# Reading the interface between a minibinder and a transcriptional repressor

An aspartate at the end of a short, largely hydrophobic helix marks this site on a transcriptional repressor from Epsilonproteobacteria. A 78-residue minibinder lies against it, offering a strand, a helix and a tail. Structures and binding outcomes here all come from computer models, and none is measured.

Target, possibly one domain of the protein: MNGFYEKVKNKKINYSWSREAIYRIFSENKDRCFCVIGIKKQLLMKYNRNVSLNTIYRHLDFFEANGLLVVVQNDDKKAFYCLKEDKPIAFIVCNKCHRVIKTNIDIELEKCSEIFKDIKYLTIHKTCEICSKKFTGGG

Starting binder: GRKIELNVKDLPQKEGYILKRVVYDVDEDILAFEFEGMGIDVTFKSKREKTEEEAKEVAEFFIENVERFDKLFDRVMN

Folding the sequences together gives this model.
């Protein structure tokens, strides 16, 4: 957990429990993306701590400015944050639980068209099997 | 933003995927695809503004490949 903090800045950054905890949420879920509310829920669930939205935004801005996260706008409403990789190309989103996973686009698709020269990202929205099954238990 | 709705009748068809709407949001540079039946929607965020004809070319490509996106969702999320 603290290795990132020391590794990236080499020191001289005051310790912040909430900053370390937020980074840990990303590092333990490397293929997931989170909106600010999702981070707030994770902090409450994992650490029983109610961290203000302003504090969370400040830490996310810090991580983005230091090249550790990228922010993705989805359509017009929610930004979600992901660990930075060389080229996050596809974001896989469940419409019901709002889980977001980043993944690489198939290499064959990248070769098929000059169109992919202009891509920033794709999003793919569907309802996952877990969410699809939740409603049928009441029969 | 300013939105251009592409005419679905001018676009290719893919078996098993009923295309409902294709909208290009000019101000956001987002091309969005709504498919009925399979419950899948795809968006493409562009680095630059596209003309309507360029947006149509992108739409044709993504419609022809929608099965790959559907399978990608299933592989990653399920």
């Amino acid at each position: 957990m603290n290795g990132f903090y020391e590794k990236v800045k080499n020191k001289k950054i005051n310790y912040s429990w909430s900053r370390e905890a937020i980074y840990r949420i990303f590092s333990e879920n490397k293929d997931r993306c989170f909106c600010v509310i999702g981070i707030k829920k994770q902090l409450l669930m994992k650490y029983n701590r109610n961290v203000s939205l302003n504090t969370i935004y400040r830490h996310l801005d810090f991580f983005e400015a230091n090249g550790l996260l990228v922010v993705v706008q989805n359509d017009d409403k929610k930004a979600f944050y992901c660990l930075k990789e060389d080229k996050p190309i596809a974001f896989i989103v469940c419409n019901k639980c709002h889980r977001v996973i980043k993944t690489n686009i198939d290499i064959e698709l990248e070769k098929c068209s000059e169109i992919f020269k202009d891509i920033k990202y794709l999003t793919i929205h569907k309802t996952c099997e877990i969410c699809s099954k939740k409603f049928t238990g009441g029969g | 933003g300013r939105k251009i709705e592409l005419n679905v009748k001018d676009l290719p068809q893919k078996e098993g995927y009923i295309l409902k709407r294709v909208v290009y949001d000019v101000d956001e540079d987002i091309l969005a695809f709504e498919f009925e039946g399979m419950g899948i929607d795809v968006t493409f965020k562009s680095k630059r503004e596209k003309t309507e004809e360029e947006a149509k070319e992108v739409a044709e490509f993504f419609i022809e490949n929608v099965e790959r996106f559907d399978k990608l969702f299933d592989r990653v999320m399920n």

That aspartate is the target's D118. All edits are to the binder, and each variant is built on, and compared with, the best design so far.

## Variant 1: D41→E and D74→F

Strand residue D41 pairs its backbone with the target's H125, and tail residue D74 forms a salt bridge with the target's K126. Are these edits good or bad for binding?

Result: Good, the model predicts, and both are carried forward.

The binder shifts, pairing E41 with the target's T123 and G39 with its H125. F74 lies against the target's I92, I101, C128, E129 and I130. Covering this mostly nonpolar patch may outweigh the lost salt bridge, though neither edit is tested alone.

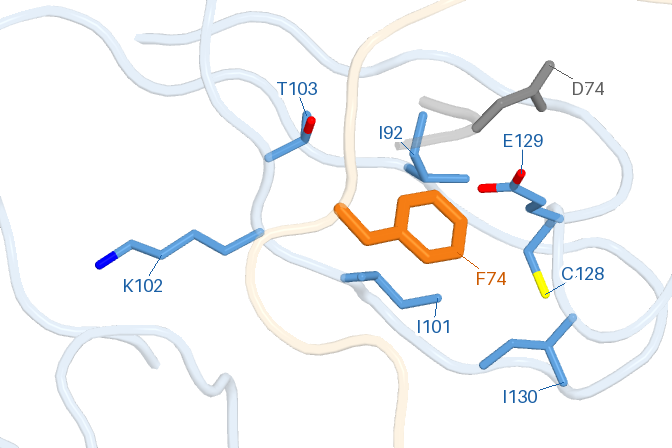
D74→F beside the target's I92, I101, C128 and I130, with the old side chain gray, the new one orange and target residues blue. Dashes in these pictures mark polar contacts in a single prediction; a bond that most other predictions lack is treated as absent in the text.

## Variant 2: V42→I and F74→H

V42, on the strand, touches the target's I119, while F74 covers the I92 patch. Is the edited binder weaker or stronger?

Result: Weaker, by prediction.

The binder moves, I42 only grazes the target's T123, and H74 keeps just E129. Histidine, smaller and more polar, probably suits the patch less well, though I42 may contribute.

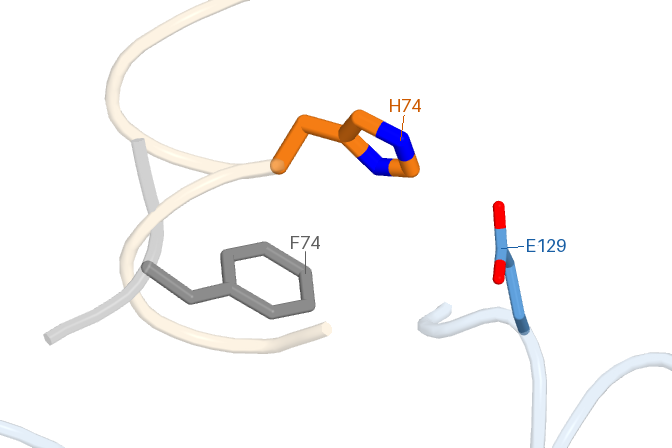
F74→H beside the target's E129.

## Variant 3: R68→A and F74→M

Helix residue R68 forms a salt bridge with the target's D106 and touches L109; F74 covers the I92 patch. Do these edits make the binder bind better?

Result: No, predicted binding is far worse.

In a shifted pose, A68 makes no lasting contact and M74 merely brushes the target's K126. Alanine cannot pair with an acid, and flexible methionine may be a poor substitute for a flat ring.

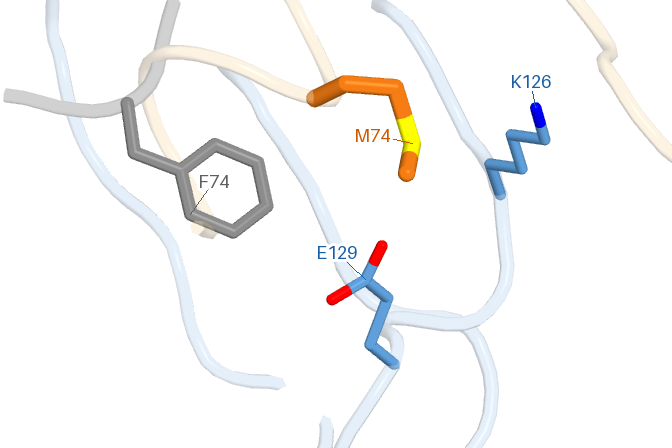
F74→M near the target's K126 and E129.

## Variant 4: V58→W and R75→S

V58, in the helix, touches the target's I115. Tail residue R75 forms salt bridges with the target's D31 and E85 and hydrogen bonds with the backbone of K102 and T103. Does this variant hold on as well as before?

Result: No, it is expected to hold on less well.

W58 reaches the target's I115, D118 and I119, but S75 loses its hold. Serine lacks arginine's reach and charge, a loss that the larger ring apparently cannot offset.

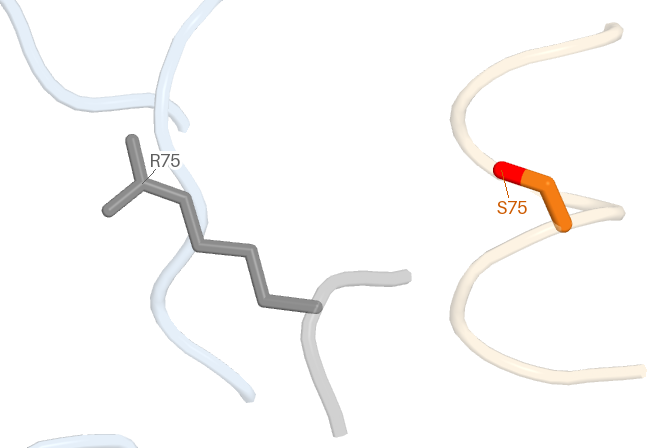
R75→S, with no target residue close enough to draw.

## Variant 5: D70→I and L72→F

Helix residue D70 holds the target's K126 by a salt bridge and a backbone hydrogen bond. L72, in the tail, touches the target's T103 and I105. Does this variant enhance binding?

Result: No, it greatly reduces predicted binding.

The pose shifts. F72 adds the target's I107, while I70 loses K126. A missing polar link or crowding by the ring could be responsible.

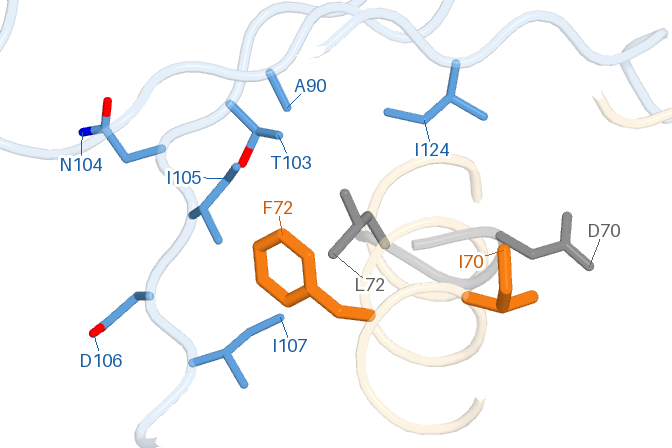
L72→F and D70→I near the target's T103, I105, I107 and I124.

## Variant 6: I40→R and E41→P

On the strand, I40 grazes the target's T123 and I124, and E41 pairs with the T123 backbone. How would you characterise the outcome?

Result: Severely impaired binding in the model.

The binder docks differently, with R40 meeting the target's D75, N95 and H125, and P41 scarcely reaching H125. Proline has no backbone NH to donate, which probably disrupts the strand pairing.

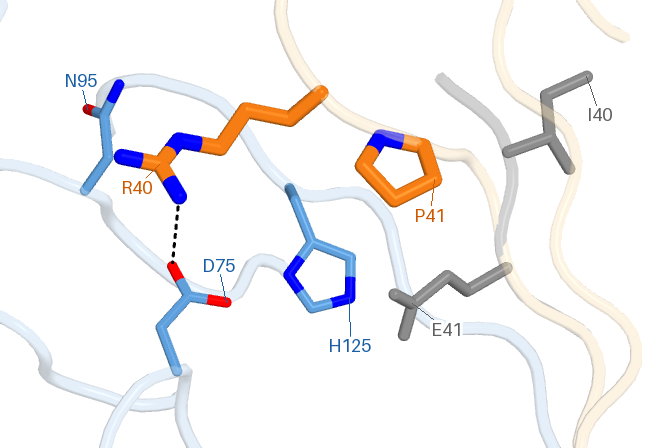
I40→R and E41→P near the target's D75, N95 and H125.

## Variant 7: V22→A and L72→T

V22, on an earlier strand, has no regular target contact; L72 touches the target's T103 and I105. Good or bad for binding?

Result: Good, by prediction, and both edits join the best design so far.

A22 stays out of the interface. T72 touches the target's I92 and T103, and binder M77 gains I130, although D70 loses its salt bridge. Smaller threonine may help the tail settle, but an indirect effect of A22 remains possible.

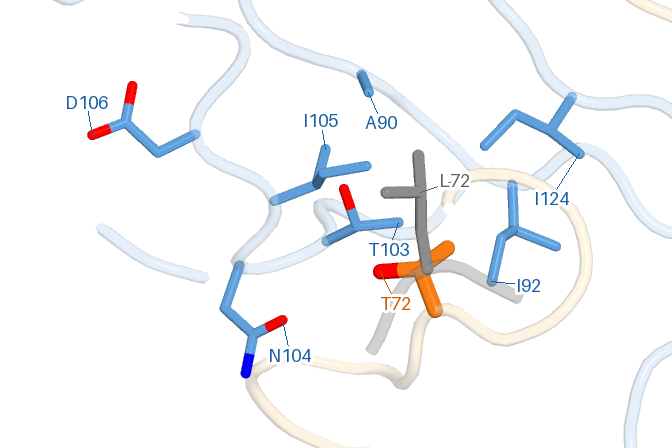
L72→T beside the target's I92, T103 and I105.

## Variant 8: V42→D and F73→Y

V42 rests on the target's I119, while tail residue F73 only brushes its T103, N104 and E129. Is the edited binder weaker or stronger?

Result: Much weaker, according to the model.

Y73 bonds with the target's N104 backbone and touches E129. D42 skims the target's L122 to H125, and the strand changes partners. A charge beside this hydrophobic surface is a plausible cost.

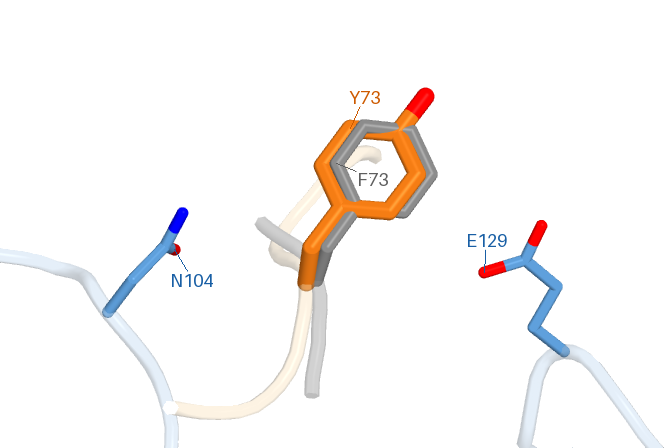
F73→Y beside the target's N104 and E129.

## Variant 9: F61→L and F73→Y

Helix residue F61 sits against the target's I107, L109 and F116; F73 makes only glancing contacts. Do these edits make the binder bind better?

Result: No, computed binding drops sharply.

As the binder shifts, Y73 meets the target's I92, I124 and K126, but L61 only skims S113, I115 and F116. Leucine may underfill this hydrophobic site, though tyrosine, shared with variant 8, could also hurt.

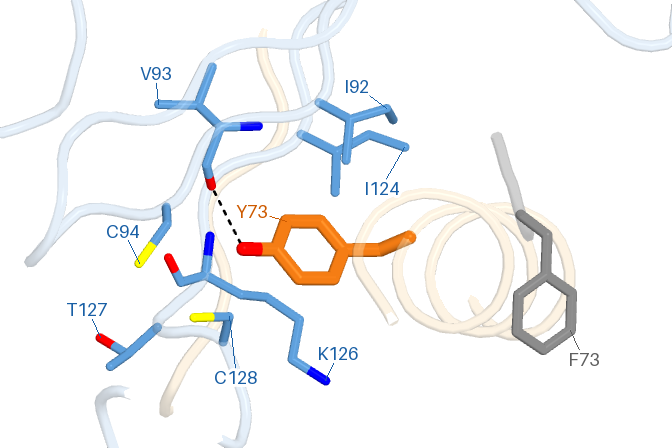
F73→Y beside the target's I92, I124 and K126.

## Variant 10: F44→Y and F74→D

Strand residue F44 lies against the target's I115, D118 and I119, and F74 against its I92, I101 and C128. Does this variant hold on as well as before?

Result: No, its predicted hold is far poorer.

In a different pose, Y44 keeps the target's I115 and I119 and hydrogen bonds with the I115 backbone. D74 returns to the target's K126. These polar gains seem a poor exchange for covering the I92 patch.

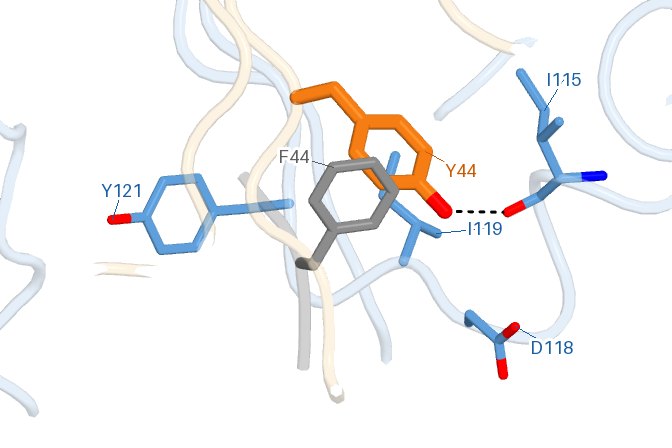
F44→Y beside the target's I115, D118 and I119.

## Variant 11: D29→E and F73→M

D29, on a neighbouring binder strand, sits near the like charge of the target's D118; F73 grazes the target. Does this variant enhance binding?

Result: No, modelled binding falls steeply.

E29 makes no lasting contact, M73 touches the target's E129, and binder F44, S46 and E57 lose contacts around the target's short helix. These changes do not readily explain so large a drop.

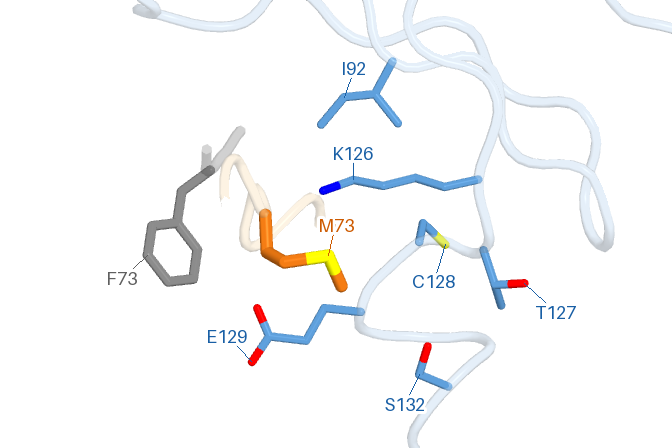
F73→M near the target's K126, C128 and E129.

## Variant 12: D29→R and R75→N

D29 lies near the target's D118, and R75 bridges to its D31 and E85. How would you characterise the outcome?

Result: Greatly impaired binding is predicted.

The pose shifts, R29 finds no partner, and N75 only brushes the target's K126 and E129. As in variant 4, losing arginine's network is a likely cost, though both replacements of D29 also accompany large declines.

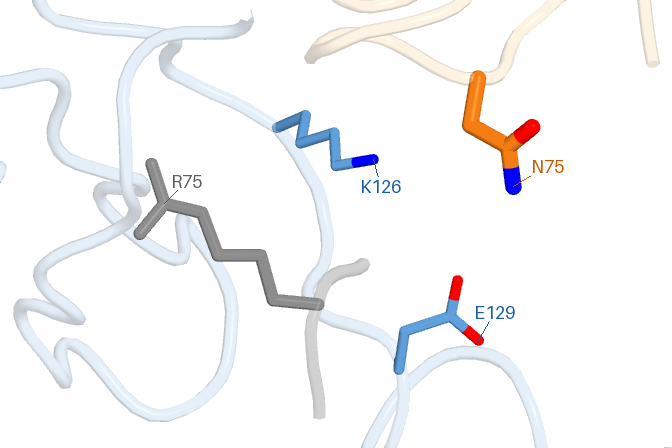
R75→N near the target's K126 and E129.

## Variant 13: F44→A and F73→E

F44 rests on the target's I115, D118 and I119, while F73 grazes its E129. Good or bad for binding?

Result: Very bad, the model predicts.

A44 hardly reaches the target's D118 and K120. E73 bonds with the target's N104 backbone but sits beside acidic E129. Lost hydrophobic packing and charge repulsion may both count.

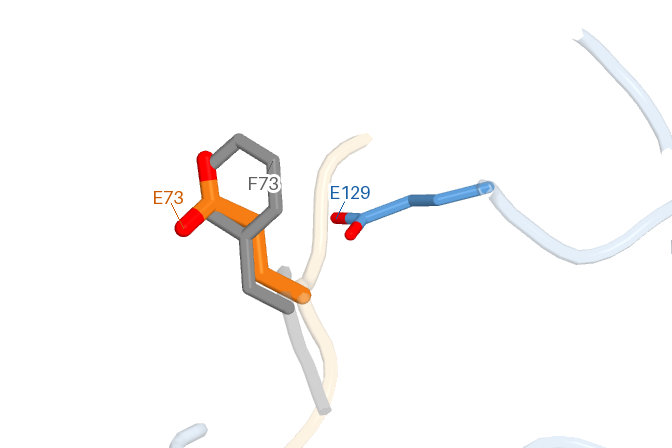
F73→E beside the target's E129.

## Variant 14: G37→K and F73→T

Loop residue G37 lightly touches the target's K126, and F73 brushes its N104. Is the edited binder weaker or stronger?

Result: Neither. Predicted binding is about the same, and the edits are not kept.

K37 has no regular contact, while T73 hydrogen bonds with the target's N104. The ring at binder position 73 appears dispensable when a small hydroxyl side chain replaces it.

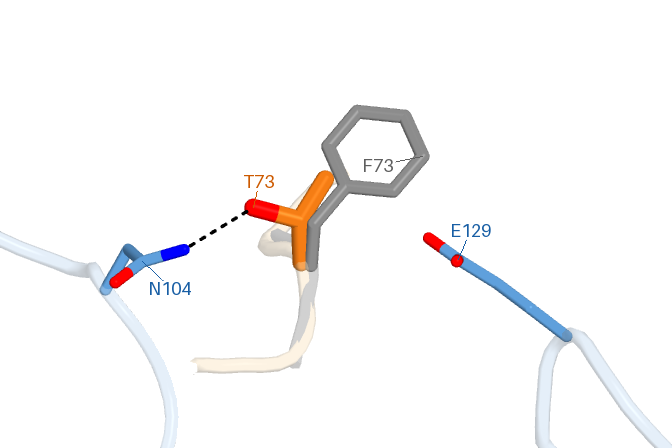
F73→T near the target's N104 and E129.

## Variant 15: K45→R and D70→W

K45, just past the strand, bonds with the backbone of the target's K117 and D118. D70's backbone bonds with the target's K126. Do these edits make the binder bind better?

Result: No, binding is expected to be much worse.

The strand slips, pairing R45 with the target's K120 and Y121, and W70 loses contact. Arginine preserves the charge, so bulky tryptophan is a suspect, but the effects cannot be separated.

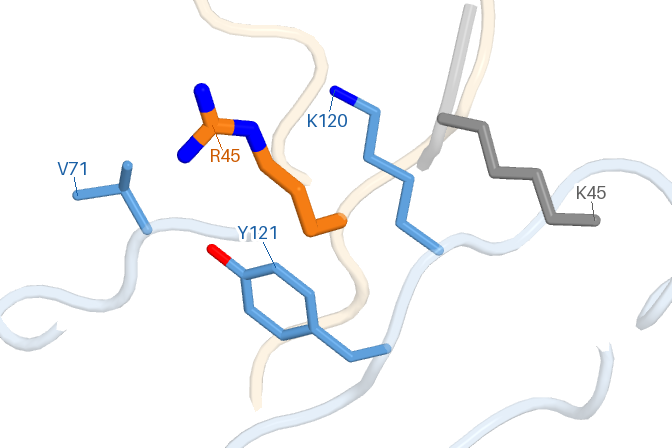
K45→R near the target's K120 and Y121.

## Variant 16: D70→P and N78→F

D70 bonds with the target's K126, and terminal N78 with the backbone of its V100. Does this variant hold on as well as before?

Result: No, it holds far less well in the model.

The pose shifts: P70 touches the target's I124, F78 finds no partner, and binder T72 and F74 leave I92. Proline may distort the helix end and misdirect the tail.

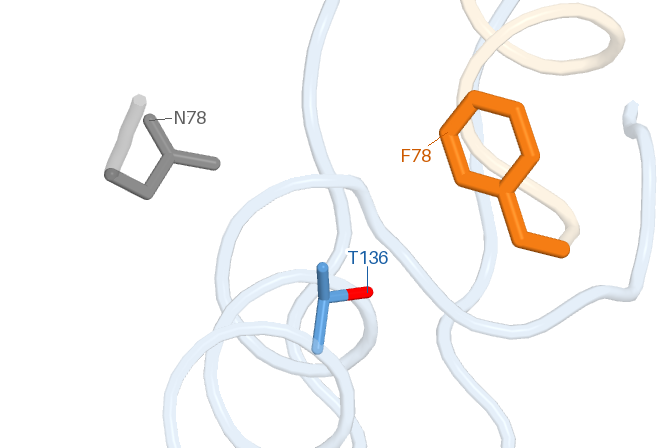
N78→F near the target's T136.

## Variant 17: F73→S and N78→D

F73 brushes the target's N104, and N78 bonds with its V100 backbone. Does this variant enhance binding?

Result: No, predicted binding is essentially unaltered, and the edits are not kept.

S73 hydrogen bonds with the target's N104, as threonine does. D78 trades its bond for a salt bridge with the target's R99, apparently a roughly even exchange.

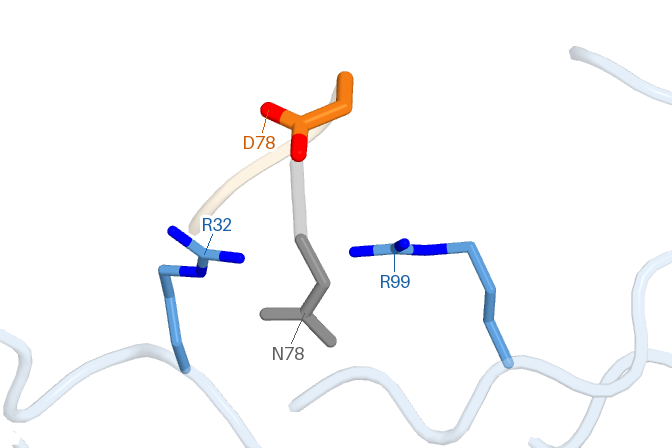
N78→D near the target's R32 and R99.

## What this target wants from a binder

The best design overall is variant 7, carrying V22→A, D41→E, L72→T and D74→F. It is predicted to bind far better than the start, with a confidently modelled interface.

Final binder: GRKIELNVKDLPQKEGYILKRAVYDVDEDILAFEFEGMGIEVTFKSKREKTEEEAKEVAEFFIENVERFDKTFFRVMN

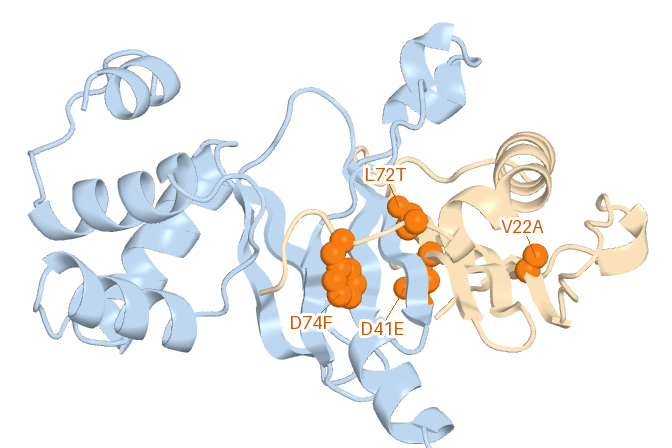
The final complex, with the target pale blue, the binder pale orange and the changed side chains as orange spheres.

Because edits come in pairs, single-position preferences are inferences. The predictions favor a binder strand whose backbone, at G39, E41 and T43, pairs with the target's K120 to H125. Nonpolar V42, F44 and F61 cover the hydrophobic surface around the target's I115, F116 and I119, while K45, S46 and K50 engage its D118.

In the tail, they favor compact threonine at 72, phenylalanine at 74 over the target's I92, I101 and C128, and arginine at 75 for its D31 and E85. Binder position 73 tolerates serine or threonine, and 78 tolerates aspartate.

They disfavor proline in the pairing strand, a charge at binder position 42, smaller side chains at 44, 61 or 75, and nonpolar replacements for D70. A new contact seldom seems to repay the loss of an established anchor.